Nanobody variants against a sugar fermentation stimulation protein C-terminal domain-containing protein from Bacteroidota

Target sequence: MVDIFAENDSEKCFIEVKNVTMKDGRYARFPDAVTTRGKKHLKTLMEVKKLGMRAVMLYVVQRMDVEIFVPARDIDLEYSKTLVEAYNMGVEIIPVQASVSPESIIISHKMPYKLNI

Starting nanobody, numbered sequentially along the chain, as is the target: QVQLQESGGGLVQAGGSLRLSCAAAGRTSSIIAVGWFRQAPGKEREFVGTMLFAGDITYYADSVKGRFIISRDNAKNTVYLQMNSLKPEDTAVYYCAALVFNIDDLGFYEYWGQGTQVTVSS

Backbone model:
Amino acid sequence: MVDIFAENDSEKCFIEVKNVTMKDGRYARFPDAVTTRGKKHLKTLMEVKKLGMRAVMLYVVQRMDVEIFVPARDIDLEYSKTLVEAYNMGVEIIPVQASVSPESIIISHKMPYKLNI
Amino acid sequence: QVQLQESGGGLVQAGGSLRLSCAAAGRTSSIIAVGWFRQAPGKEREFVGTMLFAGDITYYADSVKGRFIISRDNAKNTVYLQMNSLKPEDTAVYYCAALVFNIDDLGFYEYWGQGTQVTVSS
């Protein structure tokens, strides 16, 4: 159900992961098609928040020629609205940029993001 | 914290096969990816392949595509590298590395194994 579970001494955190490959100029965009399953995963993260745990939506951007993550509102409006709802409930949105090098399994850094409101 | 230990290396004839294991211990539920790297004597370490745990999505270096396969057994916290059609050029110390998400600072951290020797004789 959830992709990853993390914890420290005081907190438990559920993490959903989405692979992001679509480029629109400087933007990385998700989804590239209507995704009922992606929307369902966001609702699960919101339920995790209601239970008092941390919840993270992790977007792994698998290209280096983009600068900012945005949801693809024009492709899946319902997913994008659900993402805003999740954000407002305290689901943590973390886009990261990934590539592979001889020194590192995945070179990653956090990306800025903009939600559509 | 995560600890990794490779095993399964050894001596094999060209054309043969080996399966390497990368066993993880510690806070293994926080691992988001495991990669394989190798270093031959006198050369720089090079990427072999990686698996992203969300969807078990794999990527391979061109030099090993079609010959090497990454898989995992989540119940055993172990990632495997199946190496087929081995060539003398595959001789190296093989390392696994894990990318781990840390909820304290929302950061990503790498943990490395100690390596296992693979020697492919002609």

All structures and binding changes described here were computational predictions, and none was observed experimentally.

1. The first variant combined Ser29Arg in CDR1 with Ile103Pro in CDR3. Ser29 had hydrogen-bonded to the backbone of target Phe5, while Ile103 had packed against target Ala6, Glu7, Asn8 and Cys13 and made a backbone hydrogen bond to target Arg54. The pair underperformed in silico, and the starting sequence remained the working design. No reliable binding pose emerged. Proline restricts the backbone and arginine is much bulkier than serine, so either edit could have been responsible.

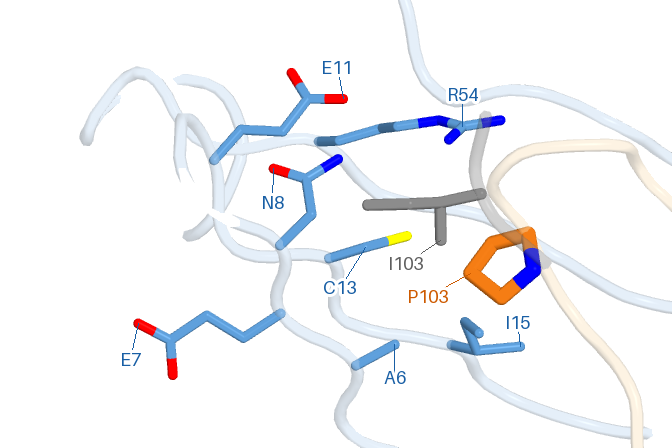
Ile103Pro near target Ala6, Glu7, Asn8, Cys13 and Arg54, with the old side chain in gray, the new one in orange and target residues in blue. The close-ups each come from a single predicted structure, whose polar contacts are dashed; the text goes by what most predictions agree on, which may be fewer bonds.

2. Ala54Glu replaced a small CDR2 residue that rested against target Val17. The edit was predicted to be deleterious and was dropped. The nanobody could not be placed with confidence, perhaps because a longer, charged side chain suited this nonpolar contact poorly.

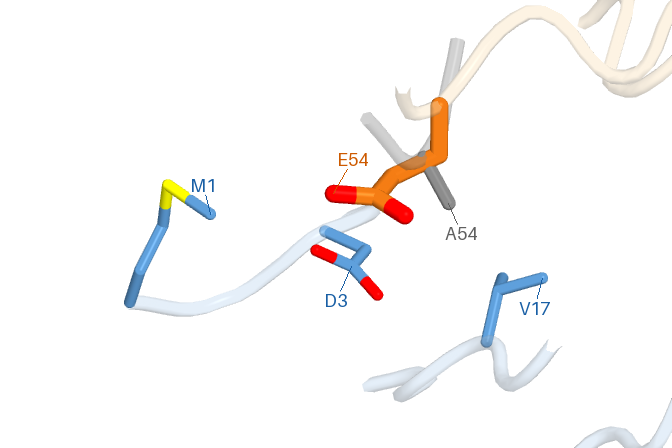
Ala54Glu with target Met1, Asp3 and Val17.

3. Phe108Trp enlarged a CDR3 ring that lay against Leu58 and Val96, both in target strands. It was predicted to diminish binding and was not kept. The modelled pose was uncertain, though an indole may simply have been too large for the site.

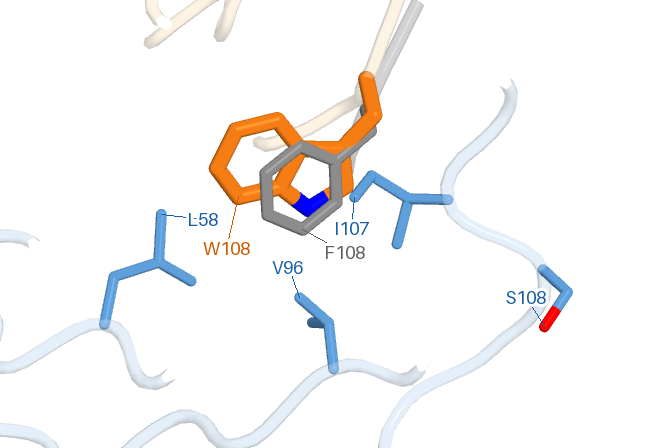
Phe108Trp beside target Leu58, Val96, Ile107 and Ser108.

4. Leu99Val and Asp104Gln were made together in CDR3. Leu99 had contacted target Ile105 and Ile106. Asp104 had packed against and hydrogen-bonded to target Asn8, close to the like charge of target Glu11. This variant underperformed the working design in silico, and both edits were discarded. It gave no dependable pose. Any relief of charge repulsion may have been outweighed by valine's shorter reach or a disturbed bond to Asn8, but the effects could not be separated.

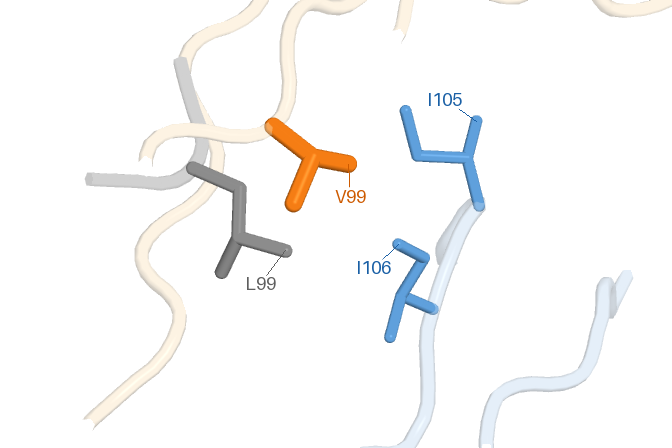
Leu99Val with target Ile105 and Ile106.

5. Glu110Arg reversed the charge of a CDR3 residue that hydrogen-bonded to target Ser104 and packed against both that serine and target Ile105. The prediction was for diminished binding, so the glutamate stayed. The complex was too uncertain to interpret, but arginine presumably could not take over the carboxylate's role as a hydrogen-bond acceptor.

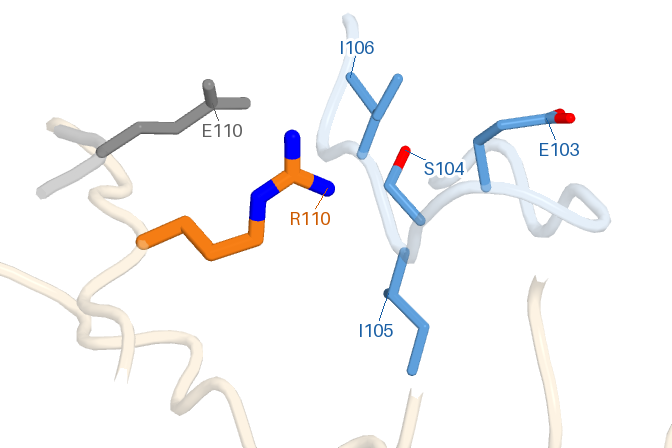
Glu110Arg alongside target Glu103, Ser104, Ile105 and Ile106.

6. Leu52Gly removed a CDR2 side chain that only grazed target Asn19, Gln62 and Ile106. The edit was predicted to be deleterious and was set aside. No convincing pose was found. Even a loosely fitting leucine may have filled useful space, and glycine could also have made the loop more flexible.

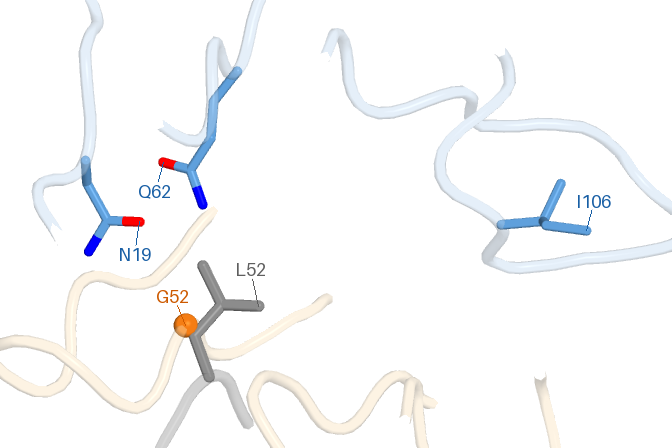
Leu52Gly near target Asn19, Gln62 and Ile106.

7. Arg27Asn altered a CDR1 residue that formed a salt bridge with target Asp9 and a hydrogen bond to the backbone of target Glu7. The variant underperformed in silico and was abandoned. Its placement was unresolved. Short, neutral asparagine cannot form a salt bridge, which may have cost the starting pose an anchor.

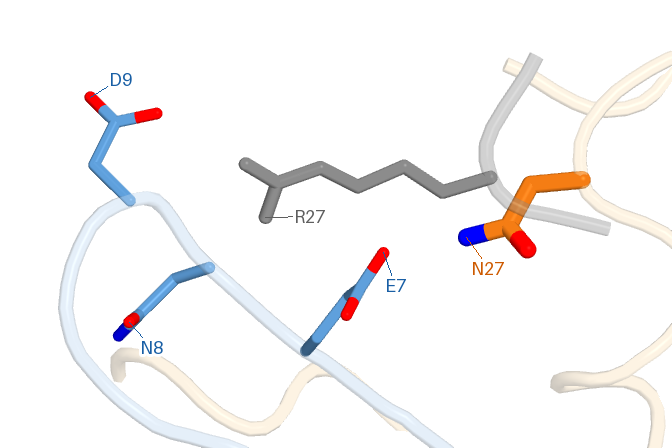
Arg27Asn with target Glu7, Asn8 and Asp9.

8. Leu52Ala shortened the CDR2 leucine that brushed target Asn19, Gln62 and Ile106. Binding was predicted to diminish, leaving the working design unchanged. Again there was no trustworthy pose. Alanine is less flexible than glycine, so lost bulk was the likelier common cause. However, every variant so far had lost a well-defined pose, suggesting that the starting complex was itself fragile.

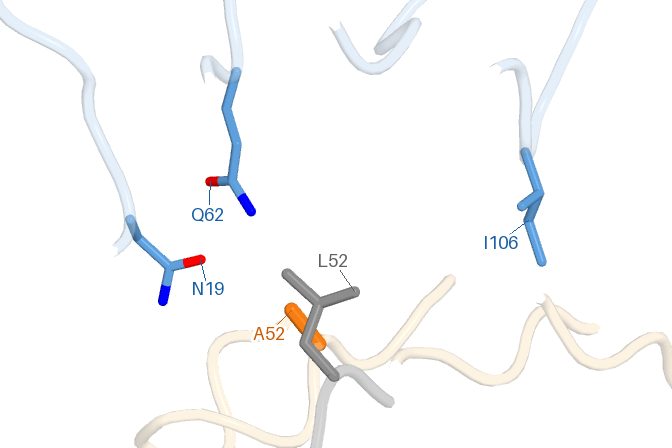
Leu52Ala beside target Asn19, Gln62 and Ile106.

9. Tyr59Gln exchanged a CDR2 tyrosine that hydrogen-bonded to Gln62, in a target loop. This edit was predicted to be beneficial and entered the working design. Gln59 kept the hydrogen bond. Elsewhere, nanobody framework residues engaged target Glu103, with Arg45 bonding to its backbone and Trp112 packing against it, while nanobody Phe101 lost contact with target Ile94. The slimmer side chain may have let the nanobody settle at a slightly different angle.

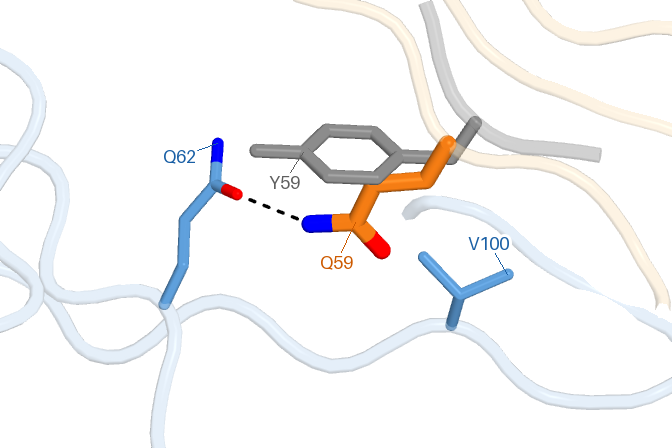
Tyr59Gln with target Gln62 and Val100.

10. Leu52Phe and Ile57Tyr put two aromatic rings into CDR2. In the working design, Leu52 made only glancing contact with target Asn19, Val60 and Gln62, and Ile57 scarcely reached Asn19. The pair was predicted to boost binding greatly, and both edits were carried forward. Phe52 packed against target Val60, Gln62 and Ile106, and Tyr57 against target Asn19, Thr21 and Gln62. Nanobody Ala54 also gained a backbone hydrogen bond to Asn19. The rings probably filled a loosely packed part of the interface, although this variant could not show how much each contributed.

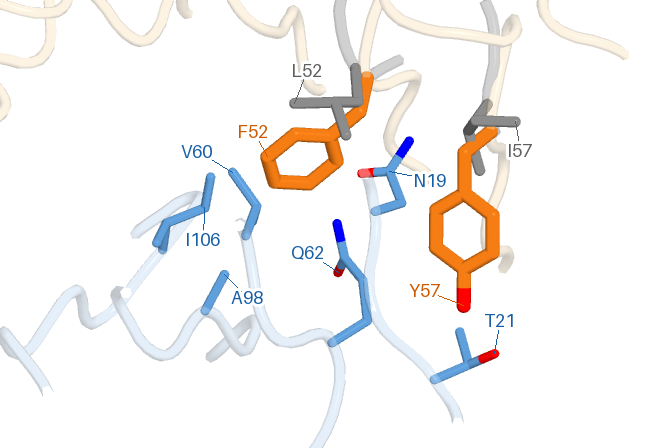
Leu52Phe and Ile57Tyr among target Asn19, Thr21, Val60, Gln62, Ala98 and Ile106.

11. Phe108Tyr added a hydroxyl to the CDR3 ring, which by then contacted target Leu58, Val96 and Ser108. The variant underperformed in silico, and phenylalanine was retained. Tyr108 still touched Leu58 but exchanged Val96 and Ser108 for target Ile107. Together with the tryptophan result, this suggested that the largely hydrophobic site had little tolerance for a bigger ring bearing a polar group.

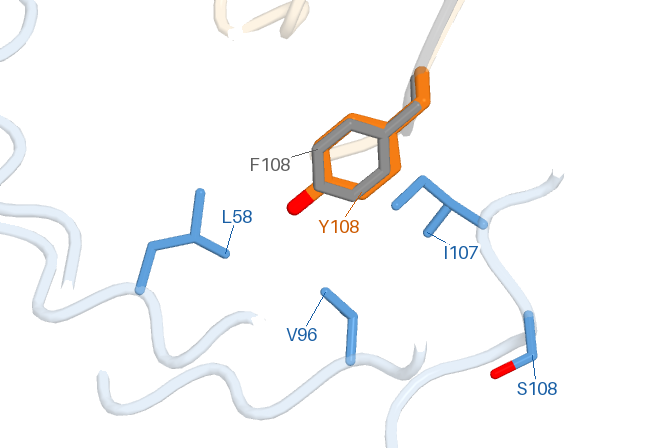
Phe108Tyr with target Leu58, Val96, Ile107 and Ser108.

12. Tyr57Trp enlarged the CDR2 ring lying against target Asn19, Thr21 and Gln62. It was predicted to be deleterious and was not adopted. Trp57 touched the same residues, but nearby nanobody Gln59 lost its hydrogen bond to target Gln62. The extra bulk apparently found no new partner and may have disturbed that polar contact.

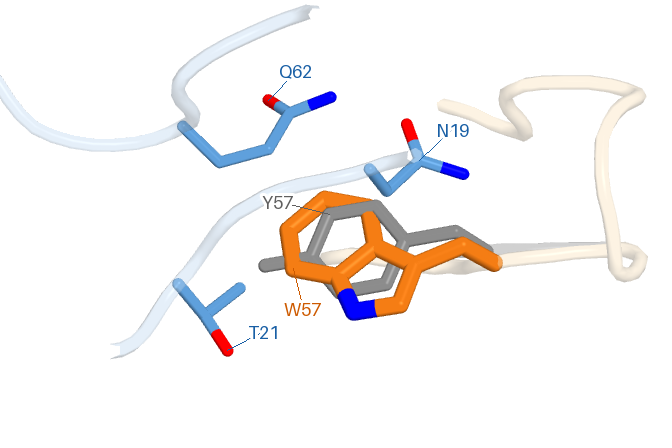
Tyr57Trp against target Asn19, Thr21 and Gln62.

13. Phe101Tyr placed a hydroxyl on the CDR3 ring that packed against target Ile15. Predicted binding diminished sharply, so the working design kept Phe101. Tyr101 still contacted Ile15, and nanobody Phe52 even gained target Ala98, so the contacts did not explain the size of the loss. One possibility was that the hydroxyl sat in nonpolar surroundings without a hydrogen-bonding partner.

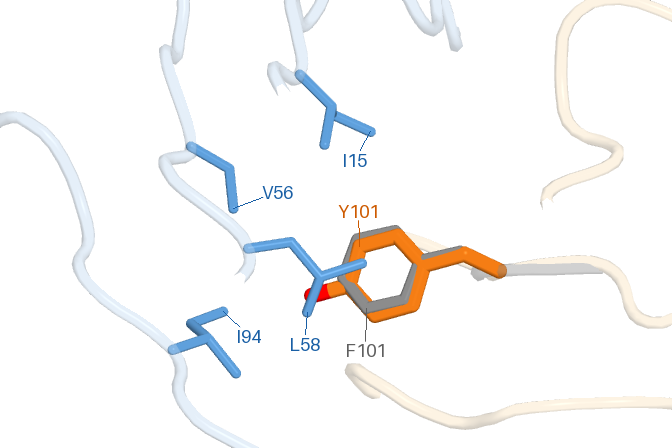
Phe101Tyr near target Ile15, Val56, Leu58 and Ile94.

14. Leu106Asn put a polar side chain at a CDR3 position that rested on target Ile94. The variant outperformed the working design in silico and replaced it. Asn106 preserved the Ile94 contact and added a hydrogen bond to target Arg54, while nanobody Asp104 stopped packing against target Asn8. The position appeared to border both nonpolar and polar surface, where an amide could make a bond that leucine's side chain could not.

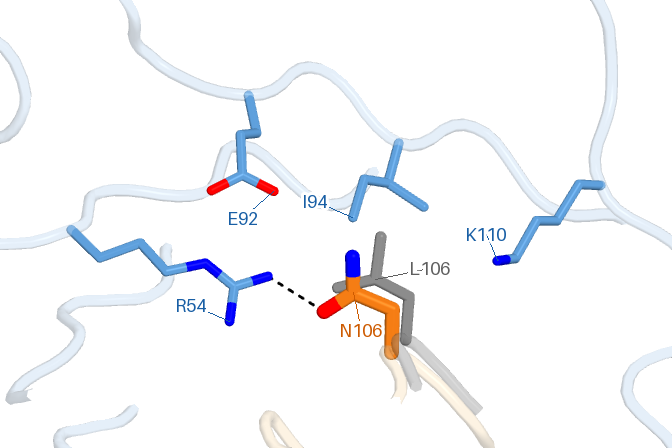
Leu106Asn with target Arg54, Glu92, Ile94 and Lys110.

15. Phe52Ile substituted a branched aliphatic side chain for the CDR2 ring, then in contact with target Val60 and Gln62. The edit was predicted to be strongly deleterious and was rejected. Ile52 touched target Asn19 and Gln62 but missed Val60, and nanobody Tyr57 lost target Thr21. Gains in CDR3, where Phe101 packed against target Ile94 and Asn106 bonded to target Glu92, did not compensate. Consistent with the glycine, alanine and leucine results, position 52 seemed to need the reach and breadth of a ring.

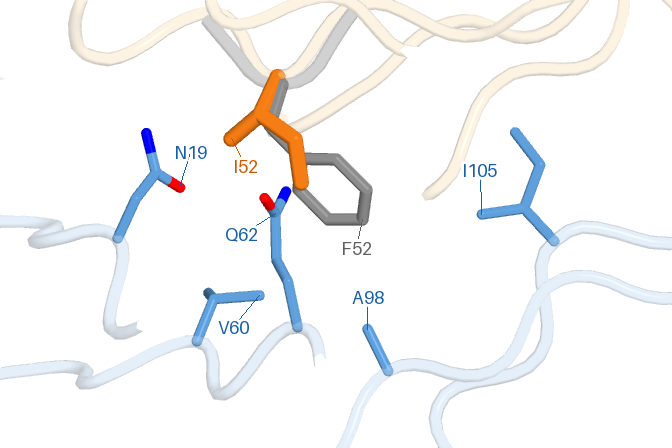
Phe52Ile among target Asn19, Val60, Gln62, Ala98 and Ile105.

16. Leu99Ile moved the branch point of a CDR3 side chain that contacted target Ile105 and Ile107. It was predicted to boost binding and joined the working design. Ile99 kept only Ile105, while nanobody Phe52 picked up Ile107. The new shape may have let the two residues share this hydrophobic strand more comfortably. The earlier valine, also beta-branched, was shorter and had come with another edit, so it offered no clean comparison.

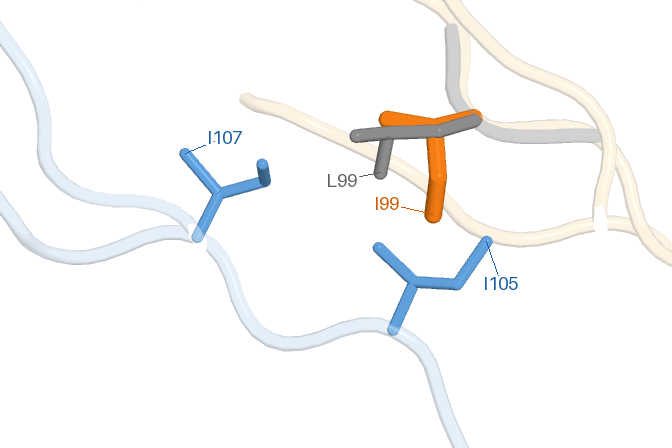
Leu99Ile with target Ile105 and Ile107.

The best design overall carried Leu52Phe, Ile57Tyr, Tyr59Gln, Leu99Ile and Leu106Asn. It far outperformed the starting nanobody in silico, and its interface was modelled with confidence.

Final sequence: QVQLQESGGGLVQAGGSLRLSCAAAGRTSSIIAVGWFRQAPGKEREFVGTMFFAGDYTQYADSVKGRFIISRDNAKNTVYLQMNSLKPEDTAVYYCAAIVFNIDDNGFYEYWGQGTQVTVSS

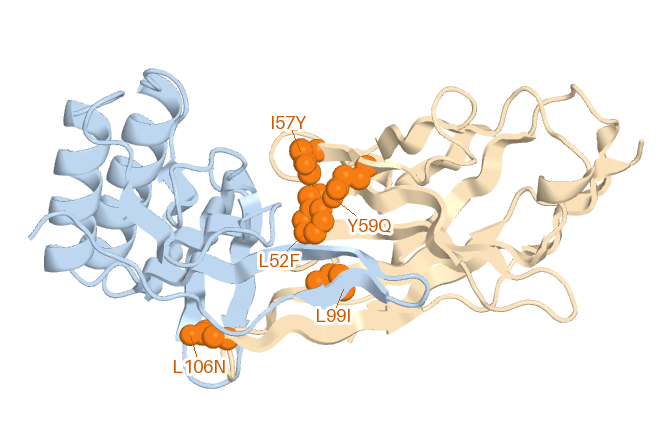
The whole final complex, with the target in pale blue, the nanobody in pale orange and side chains that differ from the start as orange spheres.

For this target, the predictions favored hydrophobic side chains of well-matched shape over its strands. Nanobody Phe52 covered target Val60, Gln62, Ala98 and Ile107, with Tyr57 beside it on target Asn19, Thr21 and Gln62 and a small Ala54 on target Val17. In CDR3, they favored Ile99 on target Ile105, Phe101 on target Ile15, and Phe108 on target Leu58, Val96 and Ile107. Nanobody Ile103 and framework Phe37 and Phe47 also supplied packing, though none was tested alone.

The predictions favored polar residues where partners were available: nanobody Asn106 for target Arg54, Glu110 for the backbone of target Ile105 and, less certainly, Asp104 for target Asn8. Nanobody Gln59 was preferred to tyrosine, and Arg27 to asparagine, although neither had a clear contact in the final complex. The changes to avoid, according to the predictions, were smaller or aliphatic side chains at nanobody position 52, tyrosine at 101 or 108, tryptophan at 57 or 108, glutamate at 54 and arginine at 110.